Scientist: The target is actin-related protein 2/3 complex subunit 5, from Chytriomycetaceae.

Target sequence: MADFDDDYEDFVDTSIPARSEYELNAGIQDRSNQVRGFVSSGRFAEAVAKALEDPPAGRDAQGAKDKNLQVVMEALAAPRGTDIPVIVKQLAPYQLDTLMKFVYRGMAYPEAFNPSVLLTWHEKVTEVTGLGSIVRVLTDRQTV

Starting minibinder: MESRKERVVELFNKYYKKQLQSRIEEAQKEDGGAKEIVESVISELEEAVDKDNIEDVVERELEKVENKPNDKLKKIISFLASLFAFFANQ

Predicted starting complex, target first:
């Protein structure tokens, strides 16, 4: 049975759960496992959507953000180029904004993440979101 | 020690410029001025990398193509603006 966090009792006590890097990394590992399962099953839209869930947040979470980037890039590299526009059309607007933030981060590491793949994702997302979304994503304080 | 502009320009030239070549050629077939616009945008973005207001430059460059019918050109300009702005903030 996987770890079961939806019943933590202190939620009612108005304490905001502290999410340590350890807790963030555990969540990232769980998402990584699920992403890999979806990829191996050829369920690429589900892999991408899963990878975009619950991005680690906070100024002290850079290690978790770096680990999470690897998970997202794995999900983005798995589909064929012809699958990408189909996947993009299945994503909600907020998912596309999150996706674009990851694309921008990945572009900074072209020896690790294929530039052609990232350019294709950027192109297909822009077809759906338009040019105005670029400024929105660039000015958003929430980073990934 | 490299400047930020030099790093961003080198990264773009080494890894992304060739990826765009066929897309620029396709945009040029639709609008004979597309290549000149792309070159102008690259020049403006490169000059903005070391300045405080790259987001303002991005907005201006996107506005120049917003009303053009050439969707291929728009995608190229969108990518360039994103690439330079994000690399400038790294």
């Amino acid at each position: 049975m996987a770890d079961f966090d939806d019943d933590y009792e202190d939620f009612v006590d108005t304490s905001i759960p502290a999410r340590s890097e350890y807790e963030l990394n555990a969540g990232i590992q769980d998402r990584s496992n699920q992403v890999r399962g979806f990829v191996s099953s050829g369920r690429f839209a589900e892999a991408v959507a899963k990878a975009l869930e619950d991005p680690p947040a906070g100024r002290d979470a850079q290690g978790a953000k770096d680990k999470n980037l690897q998970v997202v890039m794995e999900a983005l590299a798995a589909p064929r180029g012809t699958d990408i526009p189909v996947i993009v059309k299945q994503l909600a607007p907020y998912q596309l904004d999150t996706l674009m933030k990851f694309v921008y981060r990945g572009m900074a590491y072209p020896e690790a993440f294929n530039p052609s793949v990232l350019l294709t994702w950027h192109e297909k997302v822009t077809e759906v979101t338009g040019l105005g979304s670029i400024v929105r994503v660039l000015t958003d304080r929430q980073t990934v | 020690m490299e400047s930020r502009k030099e790093r961003v320009v080198e990264l773009f030239n080494k890894y992304y410029k060739k990826q765009l070549q066929s897309r620029i050629e396709e945009a040029q077939k639709e609008d004979g001025g597309a290549k000149e616009i792309v070159e102008s945008v690259i020049s403006e973005l490169e000059e903005a990398v070391d300045k405080d207001n790259i987001e303002d430059v991005v907005e201006r460059e996107l506005e120049k193509v917003e009303n053009k019918p050439n969707d291929k050109l728009k995608k190229i300009i969108s990518f360039l603006a994103s690439l330079f702005a994000f690399f400038a903030n790294q």

Colleague: Every structure and outcome here is a computed prediction, not a laboratory measurement.

Scientist: I'm thinking about L11Y, Y15E and V58L for the binder. Worth it?

Colleague: Probably not; binding is predicted to fall. Glu15 loses the tyrosine's packing and hydrogen bond with target Glu111, and may repel that acid. Binder Tyr11 gains a hydrogen bond to the target's Met107 backbone as binder Tyr16 loses its own, and Leu58 only grazes the target. Any of the three could be responsible.

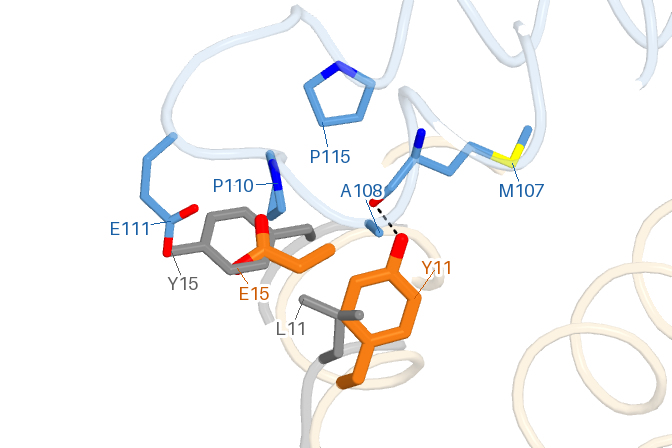
L11Y and Y15E near target Met107, Pro110 and Glu111, with old side chains gray, new ones orange and target residues blue. Here and below, any dashes link polar atoms that lie close in one sampled model; the description keeps to bonds found in a majority of the models.

Scientist: Does Y15F alone leave binding better or worse than the running best, still our starting design?

Colleague: Neither; predicted binding is about equal. The ring still rests against target Pro110 and Glu111, so the lost hydrogen bond to Glu111 seems dispensable.

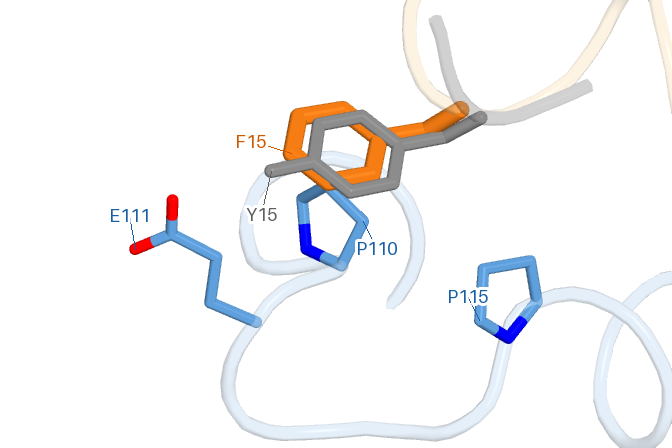
Y15F beside target Pro110 and Glu111.

Scientist: Weaker or stronger: the binder with E59R and F79Y?

Colleague: Much weaker, by prediction. Binder position 59 only brushes target Val135 either way. Tyr79 keeps phenylalanine's contacts with target Met107, Leu119 and His122. Its hydroxyl may suit that largely nonpolar patch poorly, though the substitutions aren't separated here.

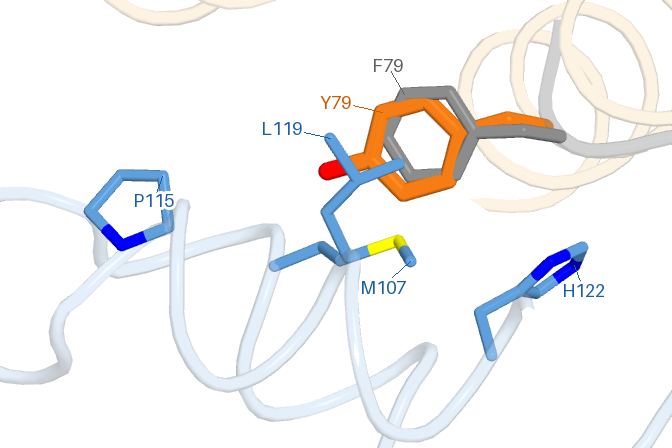
F79Y among target Met107, Leu119 and His122.

Scientist: Is F79W worth making?

Colleague: Probably not; a large drop in binding is predicted. Tryptophan meets the same target residues, but binder Gln19 and Leu20 lose touch with target Ser116 and Leu119, respectively. The bigger ring may wedge the binder's first helix away.

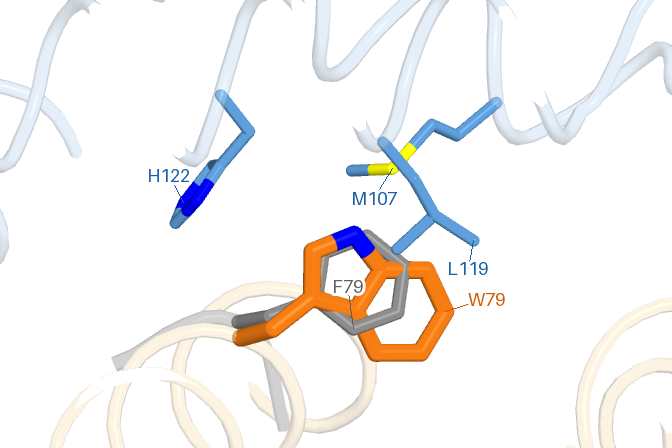
F79W among target Met107, Leu119 and His122.

Scientist: Tell me whether S82G binds better or worse than the running best.

Colleague: Far better in the prediction, making this the running best. The serine, in the binder's fourth helix, hydrogen-bonds to target Tyr104 and His122, whereas glycine just skims Tyr104 and Ile134. Removing the side chain may let the binder settle more comfortably: its Tyr16 and Gln19 now reach target Leu119, although some other contacts go.

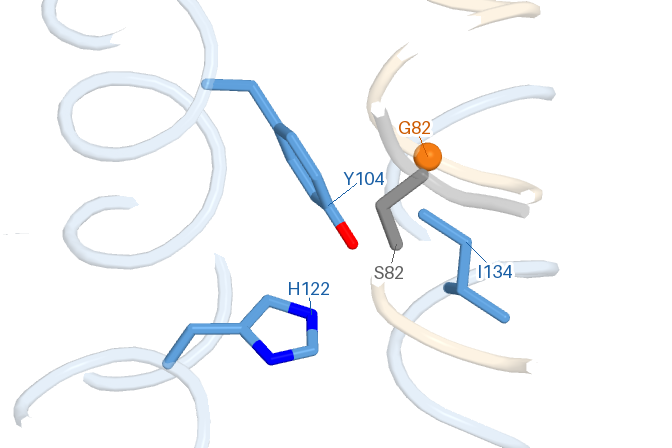
S82G near target Tyr104, His122 and Ile134.

Scientist: Weaker or stronger with Q19N, K51G and G82S?

Colleague: Weaker, as modelled. Ser82 recovers its hydrogen bonds, the shorter Asn19 misses target Leu119, and binder loop position 51 makes no lasting contact either way. That fits a preference for glycine at 82 without isolating it.

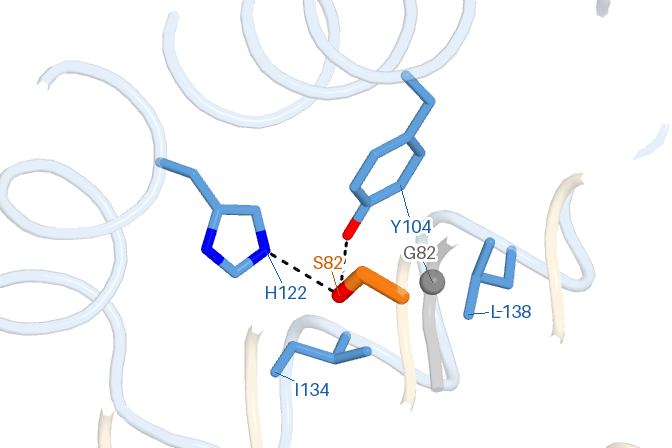
G82S near target Tyr104 and His122.

Scientist: Would Y16L, G82L and F86Y be worthwhile?

Colleague: Probably not; predicted binding falls sharply. Leu16 retains target Pro115 but loses Met107 and Leu119. Leu82 adds contacts with target Tyr104, Ile134, Val137 and Leu138, yet its bulk might hold the helix off. Tyr86 keeps phenylalanine's partners. The blame can't be divided.

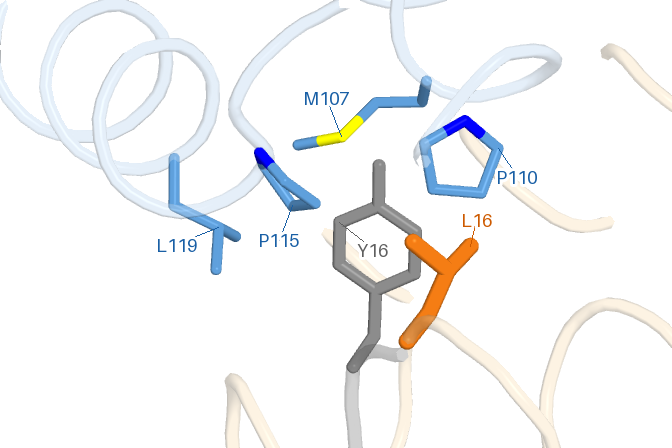
Y16L near target Met107, Pro115 and Leu119.

Scientist: With Gly82 in the binder, is Y15F better or worse?

Colleague: Neither; computed binding is about level, so Tyr15 stays. Again the ring holds its place on target Pro110 and Glu111 without the hydrogen bond.

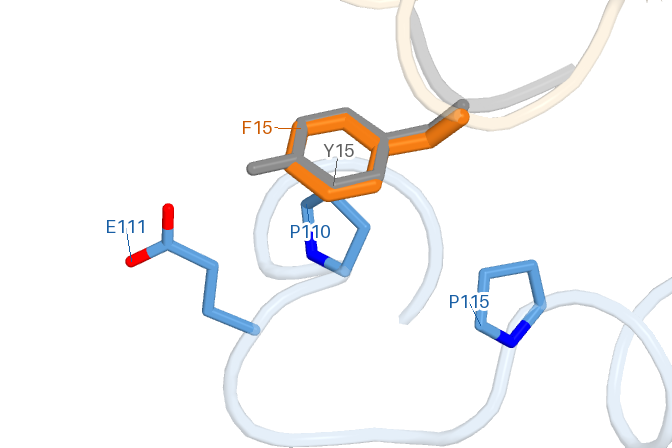
Y15F beside target Pro110, Glu111 and Pro115.

Scientist: Weaker or stronger with L83E?

Colleague: Weaker, the prediction says. The leucine lightly touches target Tyr104 and Met107, while glutamate grazes only Tyr104. A charge probably sits badly beside this nonpolar surface.

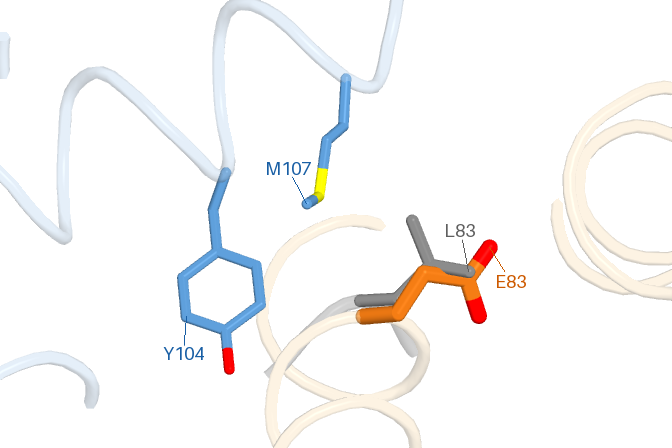
L83E near target Tyr104 and Met107.

Scientist: I'm considering S78Q with F86Y. Worth it?

Colleague: Probably, yes. A gain in binding is predicted, and both carry forward. Binder position 78 trades a backbone hydrogen bond to target Tyr104 for packing against Leu131. Binder Tyr86 stays on target Tyr104 and exchanges Arg105 for Val137 and Leu138. Covering more hydrophobic surface may help, but neither substitution earns sole credit.

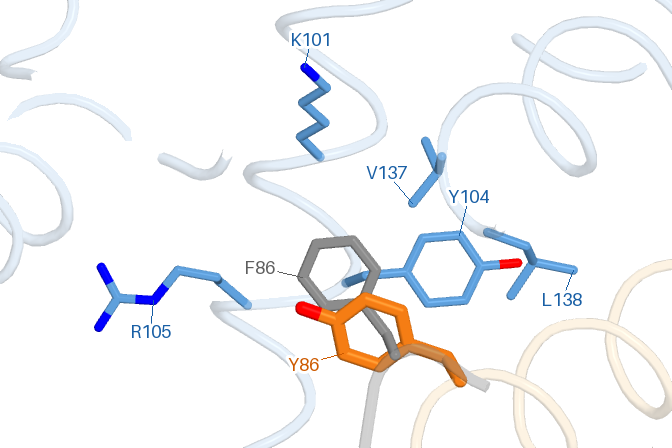
F86Y near target Tyr104, Arg105, Val137 and Leu138.

Scientist: Do L11I and F79G leave binding better or worse than that running best?

Colleague: Far worse, by prediction. Ile11 still meets target Pro110, but Gly79 gives up the ring's packing against target Met107, Leu119 and His122. The resulting hollow is the likelier cause.

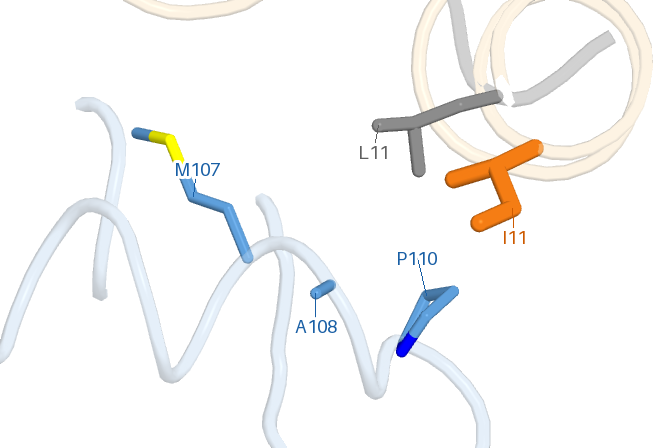
L11I near target Ala108 and Pro110.

Scientist: Weaker or stronger: the binder with Y16M?

Colleague: Much weaker in the model, and the binder shifts position. Methionine touches target Met107 but loses Pro115, suggesting that a flexible chain can't replace the broad ring that seats the first helix.

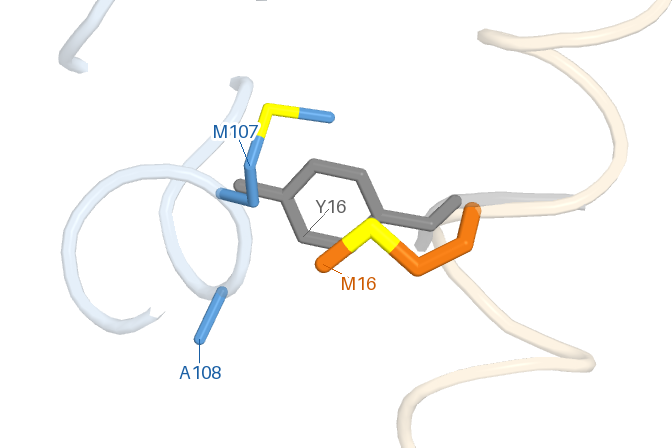
Y16M near target Met107 and Ala108, with the old binder overlaid on the new pose.

Scientist: Are E66Y and Y86I worth making?

Colleague: Probably not; expected binding drops steeply. Binder loop position 66 loses its faint contact with target Leu131. Ile86 keeps target Tyr104 but misses Val137 and Leu138, perhaps lacking the ring's reach, though either substitution could contribute.

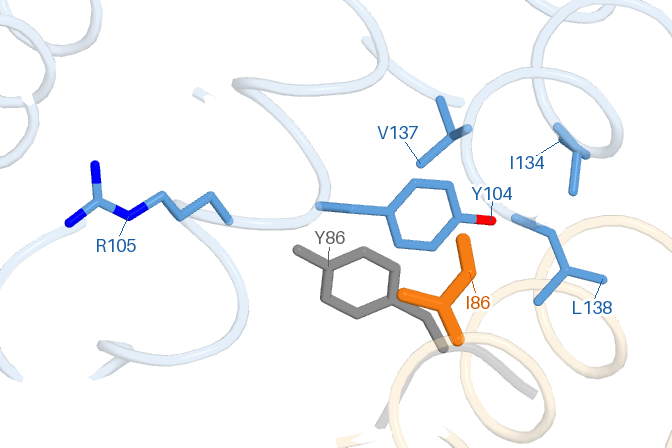
Y86I near target Tyr104, Val137 and Leu138.

Scientist: Tell me whether L20Q makes binding better or worse.

Colleague: Far worse, as predicted. The leucine lies against target Leu119, which polar glutamine scarcely touches. Binder Gln19 and Arg23 also lose packing, so this hydrophobic pairing seems to steady that stretch of helix.

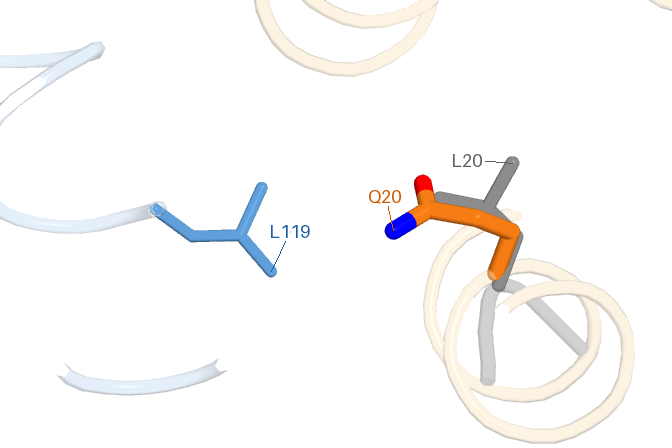
L20Q beside target Leu119, with the old binder overlaid on the new pose.

Scientist: Weaker or stronger with F79Y by itself?

Colleague: Much weaker, computationally. The ring still meets target Met107, Leu119 and His122, so its own contacts don't explain the loss. The hydroxyl is the only addition, and presumably crowds the site or is costly to bury.

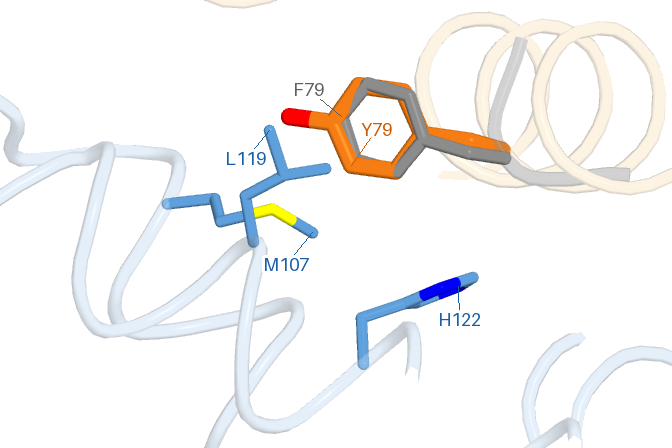
F79Y against target Met107, Leu119 and His122.

Scientist: What about L11F, K75L and L83F? Worth it?

Colleague: Probably, yes. Binding is predicted to rise, and this design becomes the running best. Phe11 spans target Ala108 as well as Pro110. Leu75 gives up salt bridges to target Glu123 and Glu127 and lies against Thr126 and Glu127, while Phe83 only brushes target Tyr104 and Met107. Binder Tyr16 regains its hydrogen bond to the Met107 backbone. Nonpolar packing may outweigh the lost charge pairs, but individual contributions are unresolved.

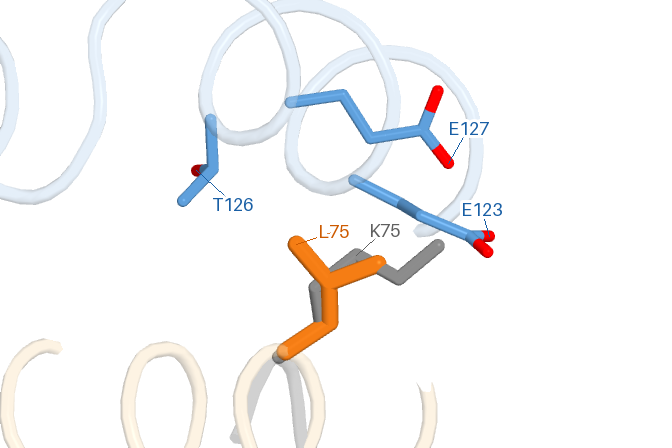
K75L near target Glu123, Thr126 and Glu127.

Scientist: Better or worse than the running best with F11V, Y15W and Y16R?

Colleague: Far worse in predicted binding, with the binder displaced. Val11 loses target Pro110, Trp15 leaves target Pro110 and Glu111 for Met107, and Arg16 finds no stable partner. Together they seem to undo the first helix's aromatic grip.

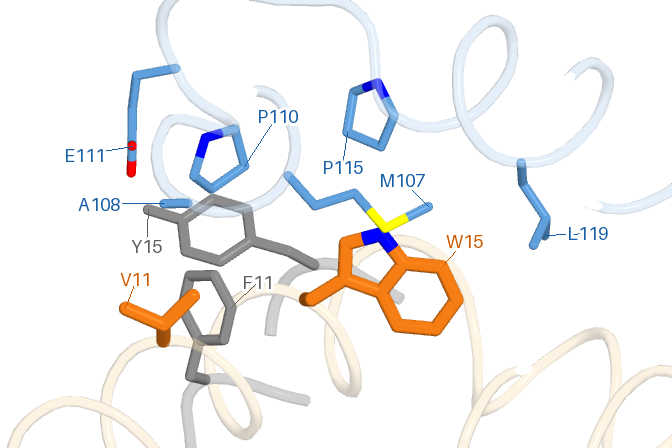
Y15W and F11V near target Met107, Ala108, Pro110 and Glu111.

Scientist: Which design is best overall?

Colleague: The one carrying L11F, K75L, S78Q, S82G, L83F and F86Y. It is predicted to bind far better than the start, with a confidently modelled interface.

Final sequence: MESRKERVVEFFNKYYKKQLQSRIEEAQKEDGGAKEIVESVISELEEAVDKDNIEDVVERELEKVENKPNDKLKLIIQFLAGFFAYFANQ

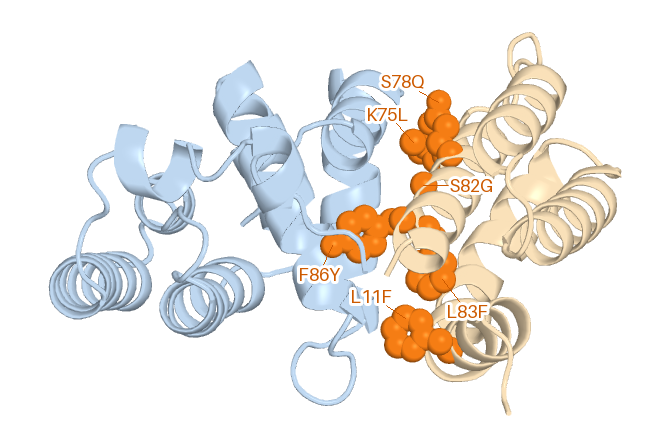
The final complex, with the target pale blue, the binder pale orange and side chains that differ from the start as orange spheres.

Scientist: So what does this target want from a binder?

Colleague: The predictions favor closely fitted, mostly nonpolar packing from the binder's first and fourth helices. Single substitutions give the clearest evidence: binder Phe79 against target Met107, Leu119 and His122, binder Tyr16 against Met107 and Pro115, and binder Leu20 against Leu119. At binder position 82, facing target Tyr104, glycine is favored even at the cost of hydrogen bonds. Position 15 accepts tyrosine or phenylalanine.

Binder Gln78 with Tyr86, and Phe11 with Leu75 and Phe83, are favored as groups. The predictions argue against enlarging the ring at 79 or giving it a hydroxyl, removing the ring at 16, and putting a polar side chain at 20 or an acid at 83.